Nanobody variants against an Alba-like domain protein

One threonine stood out at this site: lying in a target strand, it was hydrogen-bonded to the backbone of the starting nanobody's CDR2 loop. The target was the DNA/RNA-binding protein Alba-like domain-containing protein of Ichthyophthirius multifiliis, possibly just one domain of it. Nothing was measured, and all structures and effects on binding were computed.

Target sequence: MSEQQQNQRQQHNSSTINVSRTTTSRTIQTRIKGALNHHEKVTVSGIGSAVENVVQSVAELQQKKLVVIAKTTTNLANQQSQRQSHQLLVELTRGEEFKLGGNQQQEQN

Starting nanobody: QVQLQESGGGLVQAGGSLRLSCAASGNSYILFGLGWYRQAPGKEREFVAAIIRGAPTNYADSVKGRFTISRDNAKNTVYLQMNSLKPEDTAVYYCASLFGSYWGQGTQVTVSS

Computed backbone of the complex, before any changes:
């Protein structure tokens, strides 16, 4: 096996979910839970008006202990810019109540 | 319907302390990130401190070591503890949500020499 193949197998999967202004909190939460079934880390990114939806989605999942916030990063536009462009990136891992593969069936059935 | 309300401002002697409060109403996720800003007469508004879930607390260099930001989730309130106050700290202090979507009306802090 080459080192490239070995590195690819050993690299923990990560995924980024980019949220638009119209992506609902429910949709964001469903996508986060789905991605955490396949990835060790999931980053949720929102820009401008999408940031509130990101915050709400992450807060609700954290309250249910389905995720842990590992890191939060903000990108602030230059104060000289008249159209500010703010980005929030929240890196998440599985919380103590998260169950691989069967999480949604157990809670909803 | 998100509202931020500051309190705790006033007149204090140099070397003294004040604690500002920022009470949030409307929803509980507003406390994901809040910050304090201040504006002295004739000056531009400047950053003071911020508390954001999943990030270290952050402070302007001019207040580091003297000011402490904290959060009480049960009360939906963020605090700014201001110690070792100087006349240069005289300003209107504003609480703001992440990226400035919501602002309080401000509270006056006056530090006399």
């Amino acid at each position: 096996m080459s080192e490239q193949q070995q590195n690819q197998r050993q690299q923990h999967n990560s995924s980024t979910i980019n949220v638009s202004r119209t992506t609902t909190s429910r949709t964001i939460q469903t996508r986060i839970k789905g991605a955490l079934n396949h990835h060790e880390k999931v980053t949720v990114s929102g820009i401008g008006s999408a940031v509130e939806n990101v915050v709400q989605s992450v807060a609700e999942l954290q309250q249910k202990k389905l995720v842990v916030i590992a890191k939060t990063t903000t990108n602030l536009a230059n104060q000289q810019s008249q159209r500010q462009s703010h980005q929030l990136l929240v890196e998440l891992t599985r919380g103590e109540e998260f169950k691989l593969g069967g999480n949604q069936q157990q809670e909803q059935n | 319907q998100v509202q931020l309300q500051e309190s705790g401002g006033g007149l204090v002697q140099a070397g003294g302390s004040l604690r500002l409060s920022c009470a949030a109403s409307g929803n509980s996720y507003i406390l994901f990130g809040l910050g304090w800003y201040r504006q002295a007469p004739g000056k531009e508004r400047e950053f003071v401190a911020a508390i954001i879930r999943g990030a270290p607390t952050n402070y302007a260099d001019s207040v580091k070591g003297r000011f402490t930001i904290s959060r009480d989730n049960a009360k939906n309130t963020v605090y700014l503890q201001m110690n070792s106050l100087k006349p240069e700290d005289t300003a209107v202090y504003y609480c703001a949500s992440l990226f400035g979507s919501y602002w309080g009306q401000g509270t006056q802090v006056t530090v006399s020499s």

Numbering ran sequentially along each chain, without an antibody scheme. The threonine was target Thr72, and beside it lay a nonpolar patch including target Val51 and Val55 on a helix, Leu88 on a strand and Leu76 in a loop. Each variant was built on and compared with the current lead, initially the starting nanobody.

1. The first variant had phenylalanine in place of Tyr29 (CDR1), aspartate in place of Gly54 (CDR2) and tryptophan in place of Phe99 (CDR3). Tyr29 had rested on target Val55 and Gln56, Gly54 had paired backbones with target Thr72, and Phe99 had covered the patch. Predicted affinity was far lower. No reliable pose emerged; the larger ring or the new charge may have fitted poorly.

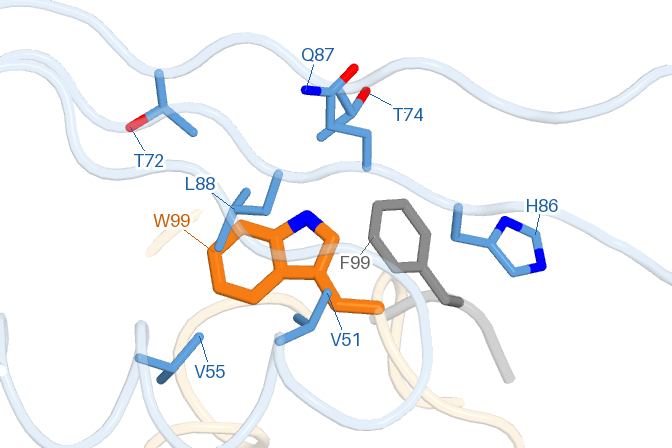
Tryptophan in place of Phe99, overlaid on the earlier pose near target Val51, Thr74 and Leu88, with the old side chain gray, the new orange and target residues blue. These views use one predicted model apiece and draw its polar contacts as dashes; the text goes by what most predictions agree on, which may be fewer bonds.

2. Phenylalanine in place of Tyr29 came with leucine in place of Ile52 (CDR2), which lay against target Thr72, and tryptophan in place of Tyr102 (CDR3), which grazed target Glu52. The modelled interface deteriorated sharply. With no dependable pose, the cost of these conservative replacements went unexplained.

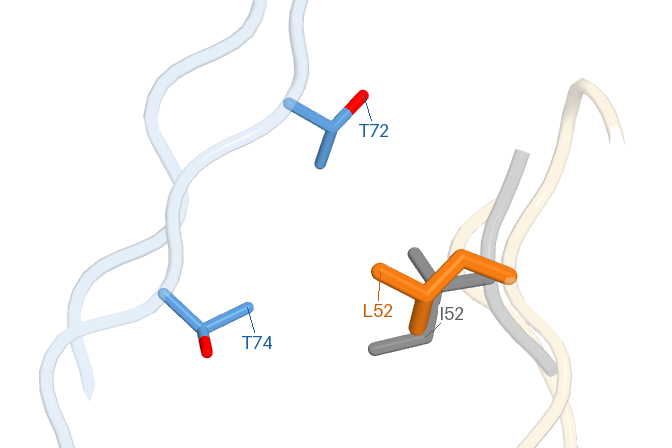
Leucine in place of Ile52, overlaid on the earlier pose by target Thr72 and Thr74.

3. This variant carried leucine in place of Gly54, glutamine in place of Ala55, both by target Thr72, and threonine in place of Phe99 over the patch. Predicted affinity was much lower, and the pose was uncertain. A small polar threonine probably could not cover what the ring had, though a crowded CDR2 could also have contributed.

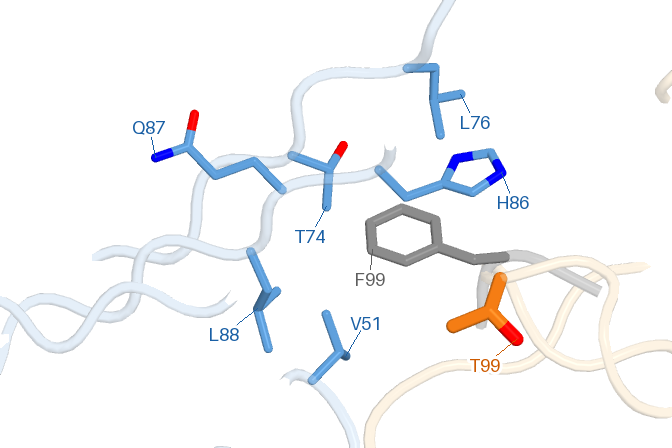
Threonine in place of Phe99, overlaid on the earlier pose near target Val51, Leu76 and Leu88.

4. Serine in place of Ala55 accompanied asparagine in place of both Leu98 (CDR3) and Tyr102. Leu98 had contacted target Leu88, while the others had only brushed the target. The modelled interface deteriorated severely, leaving no trustworthy pose. An amide may have been a poor partner for the target leucine.

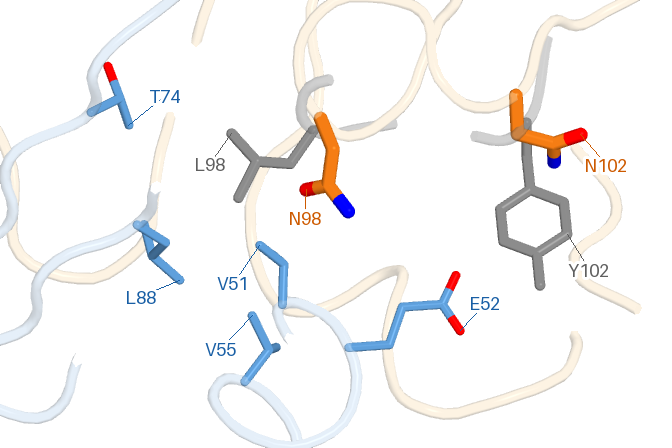
Asparagine in place of Leu98 and Tyr102, overlaid on the earlier pose near target Glu52 and Leu88.

5. The sole replacement was tyrosine in place of Leu98, the neighbor of target Leu88. Predicted affinity was higher, and this became the current lead. The pose shifted, and Tyr98 lay against target Leu76 and Ala77, hydrogen-bonding to their backbone. Framework Phe47 reached target Asn78, while Phe99 traded target Leu76 and His86 for Val55. The longer, hydroxyl-tipped side chain probably helped by engaging the loop.

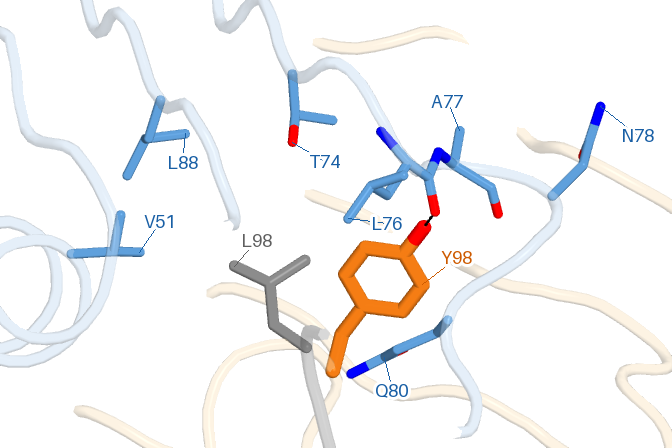
Tyrosine in place of Leu98, with target Leu76, Ala77 and Leu88.

6. Next came serine in place of Gly54, lysine in place of Asn58 (CDR2) and tyrosine in place of Phe99. The old residues had met target Thr72, Ala77 and the patch, respectively. Predicted affinity was far lower. No pose was convincing, and burying a hydroxyl in the patch was one possible cost.

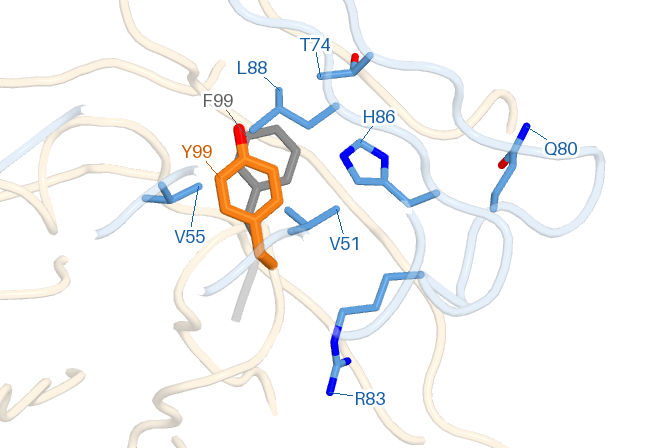
Tyrosine in place of Phe99, with target Val51, Val55 and Leu88.

7. Leucine in place of Arg53 (CDR2) joined glutamate in place of Asn58 and leucine in place of Tyr98, a reversion. Arg53 had contacted target Ile69 and Thr72, and the other two the target loop around Ala77. The modelled interface improved, giving a new current lead. Leu53 kept arginine's contacts, while Glu58 and Leu98 touched the target only lightly. Phe99 regained target Leu76 and His86, and binder Ser101 hydrogen-bonded to target Glu52. Leucine plausibly suited the nonpolar target Ile69, but no replacement was tested alone.

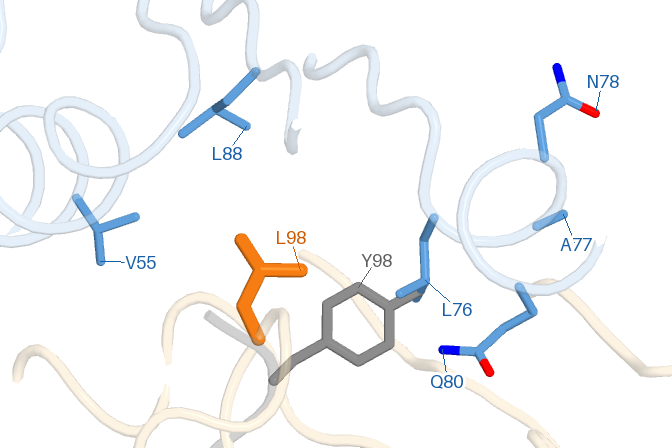
Leucine in place of Tyr98, with target Leu76, Ala77 and Leu88.

8. The replacements were isoleucine in place of Phe32 (CDR1), valine in place of Ile52 and alanine in place of Gly54. All three old residues had touched target Thr72, and Phe32 also Val55, Ile69 and Val90. Predicted affinity was much lower. Val52 and Ala54 kept their contacts, the alanine adding target Ile69 and Lys71, but Ile32 held only target Val55. Losing the ring's reach from helix to strands seemed the likeliest cause.

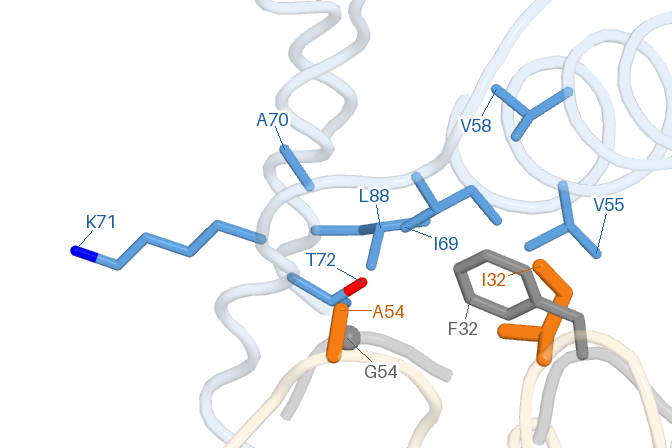
Isoleucine in place of Phe32 and alanine in place of Gly54, with target Val55, Ile69 and Thr72.

9. Glycine in place of Ala50 (CDR2) was combined with valine in place of Leu98 and leucine in place of Phe99. Ala50 and Leu98 had grazed target Leu76, while Phe99 had covered target Val51, Thr74, Leu76 and His86. The modelled interface deteriorated greatly. Gly50 made no lasting contact, Val98 met target Leu76, and Leu99 moved to target Glu52 and Val55. Binder Tyr102 took over Ser101's hydrogen bond. The smaller side chains probably left the patch underfilled.

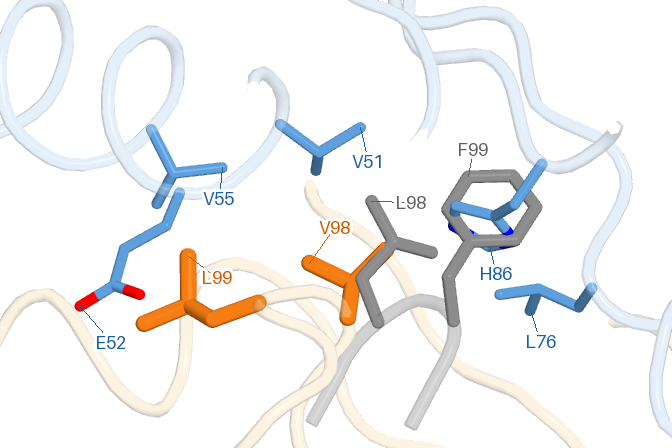
Leucine in place of Phe99 and valine in place of Leu98, with the old binder overlaid on the new pose near target Val55 and Leu76.

10. This variant had histidine in place of Ser28 (CDR1), glutamine in place of Tyr29 and threonine in place of Ala55. Ser28 had hydrogen-bonded to target Gln63, Tyr29 had lain on the helix, and Ala55 on target Thr72. Predicted affinity was far lower. In a shifted pose, His28 lost contact, the other two barely reached the target, and Leu53 lost its bond to target Thr72. A looser hold on the helix may have unseated the binder.

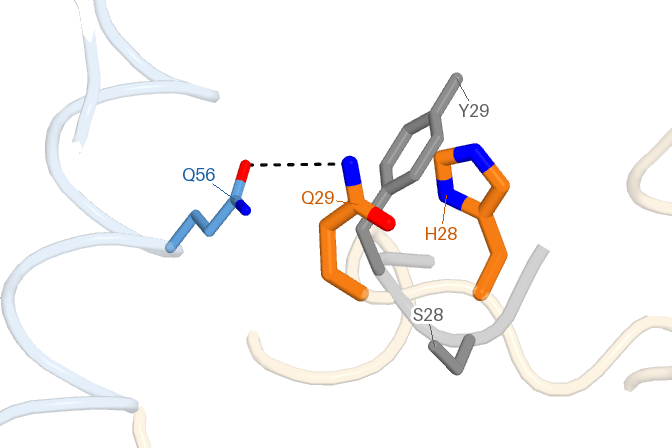
Glutamine in place of Tyr29 and histidine in place of Ser28, with the old binder overlaid on the new pose by target Gln56.

11. Lysine in place of Phe32 came with glutamate in place of Gly54, both formerly touching target Thr72, and proline in place of Ser101, the partner of target Glu52. The modelled interface deteriorated drastically. The binder moved: Lys32 retained only target Val55, Glu54 went to target Gln62, Pro101 lost its hydrogen bond, and CDR2's backbone bonds to target Thr72 vanished. Charge probably sat badly on this largely nonpolar surface.

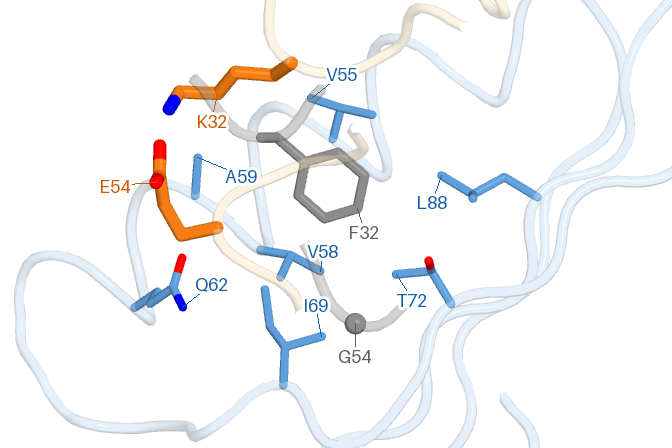
Lysine in place of Phe32 and glutamate in place of Gly54, with target Val55, Gln62 and Thr72.

12. Proline in place of Leu53 accompanied leucine in place of both Phe99 and Tyr102. Leu53 had contacted target Ile69 and Thr72, Phe99 the patch, and Tyr102 nothing consistently. Predicted affinity was much lower, with no settled pose. Proline, which restricts the backbone and lacks an amide hydrogen, may have disturbed the pairing, compounding the loss of the Phe99 ring.

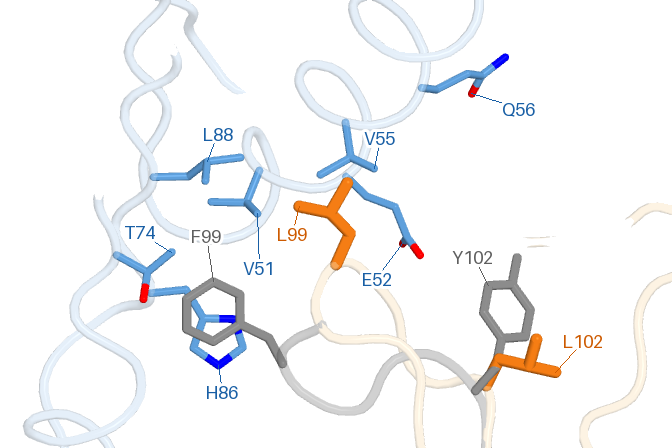
Leucine in place of Phe99 and Tyr102, overlaid on the earlier pose near target Val51, Glu52 and Leu88.

13. CDR1 received phenylalanine in place of Tyr29, leucine in place of Ile30 and isoleucine in place of Leu31. Only Tyr29 had held the target, at Val55 and Gln56. The modelled interface deteriorated. Phe29 merely skimmed the helix, and the other two remained clear of it. The hydroxyl may have helped seat the ring, though the neighboring replacements could have reshaped the loop.

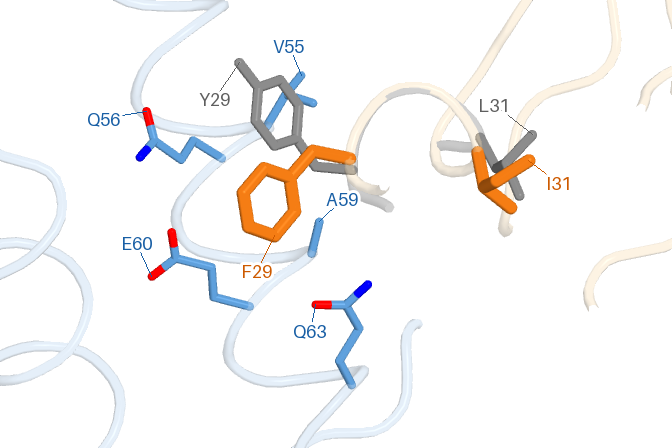
Phenylalanine in place of Tyr29 and isoleucine in place of Leu31, with target Val55, Gln56 and Ala59.

14. The variant carried asparagine in place of Ser28, serine in place of Tyr29 and asparagine in place of Leu53. The first two old residues had held the target helix, and Leu53 target Ile69 and Thr72. Predicted affinity was far lower. No credible pose remained, perhaps because short polar side chains surrendered packing on both helix and strand.

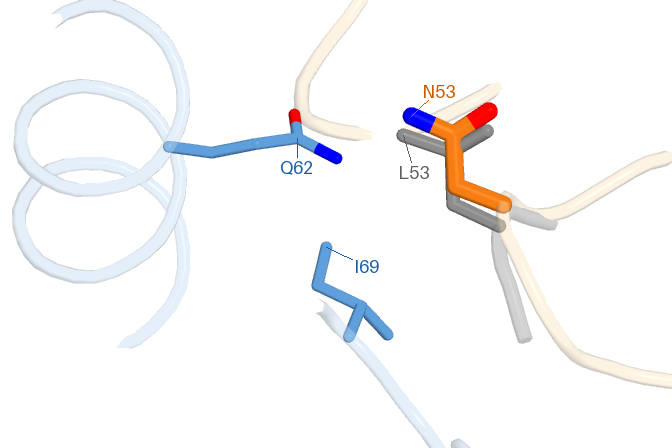
Asparagine in place of Leu53, overlaid on the earlier pose near target Gln62 and Ile69.

15. The only replacement was alanine in place of Gly33 (CDR1), which had no stable target contact. Predicted affinity was lower. Ala33 met target Val55, but the pose shifted and Phe32 lost target Val55, Ile69 and Thr72. With the rest of the binder unchanged, the added methyl apparently displaced a more useful ring.

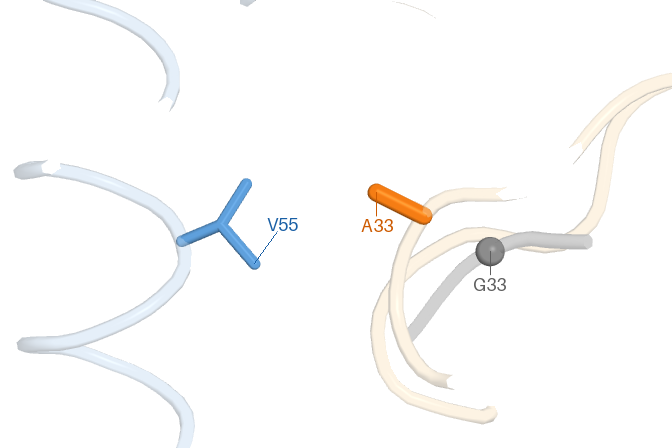
Alanine in place of Gly33, beside target Val55.

16. Leucine in place of Phe32 joined phenylalanine in place of Leu53 and histidine in place of Leu98. Phe32 and Leu53 had shared target Ile69 and Thr72, while Leu98 had brushed target Leu76 and Leu88. The modelled interface deteriorated badly, and no pose could be trusted. A ring at binder position 53 may have been no substitute for one at 32.

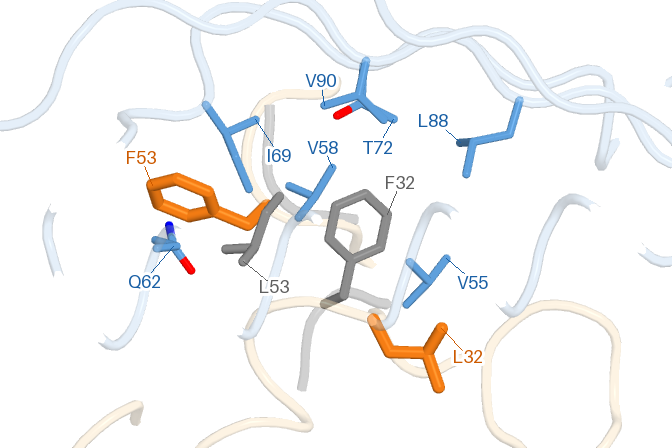
Leucine in place of Phe32 and phenylalanine in place of Leu53, overlaid on the earlier pose near target Val55, Ile69 and Thr72.

17. Alanine in place of Gly33 was combined with serine in place of Gly100 (CDR3) and asparagine in place of Ser101. Of these, only Ser101 had held the target, at Glu52. Predicted affinity was far higher, and the variant became the current lead. Ala33 grazed target Leu76, Ser100 grazed target Glu52, and Asn101 had no persistent contact. Elsewhere, Ser28 made a backbone hydrogen bond to target Gln63, Phe47 reached target Gln79, Ile52 moved to target Thr74, and Phe32 gave up target Ile69 and Val90. Direct contacts hardly explained the gain. Since Ala33 alone had been unfavorable, one or both CDR3 replacements probably changed how the loops sat together.

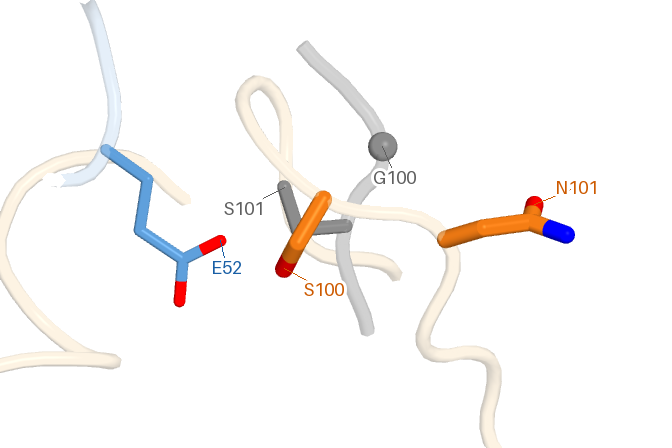
Asparagine in place of Ser101 and serine in place of Gly100, near target Glu52.

Variant 17 was the best overall, with a confidently modelled interface and far higher predicted affinity than the start. It carried forward Leu53 and Glu58 from variant 7 and added Ala33, Ser100 and Asn101.

Final nanobody: QVQLQESGGGLVQAGGSLRLSCAASGNSYILFALGWYRQAPGKEREFVAAIILGAPTEYADSVKGRFTISRDNAKNTVYLQMNSLKPEDTAVYYCASLFSNYWGQGTQVTVSS

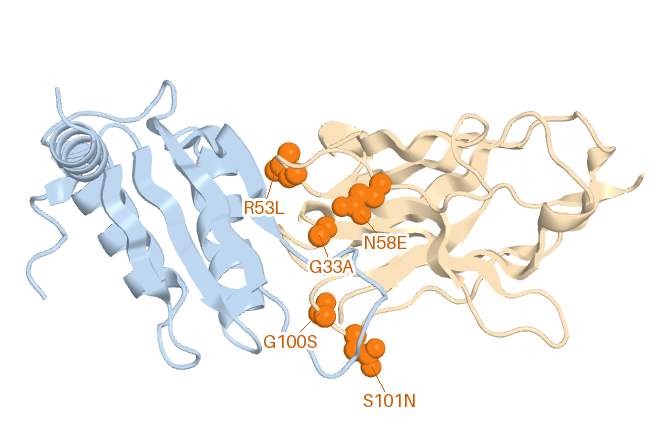
The final complex, with the target pale blue, the binder pale orange and side chains differing from the start as orange spheres.

The predictions favored three aromatic anchors around target Val55. In the final model, binder Tyr29 lay along the helix and hydrogen-bonded to target Glu52, Phe32 bridged to target Thr72 and Leu88, and Phe99 reached target Leu76. They also favored a CDR2 backbone bonded to target Thr72, with leucine at binder position 53 against target Ile69, and small Gly54 and Ala55. At the rim, binder Ser28 suited target Gln63, and leucine or tyrosine at binder position 98 suited target Leu76.

The predictions disfavored variants that shrank or otherwise altered the anchor rings, placed charge on the nonpolar surface, or put proline or a larger residue into the backbone pairing, although these replacements always came in groups. They favored alanine at binder position 33 only alongside the CDR3 replacements.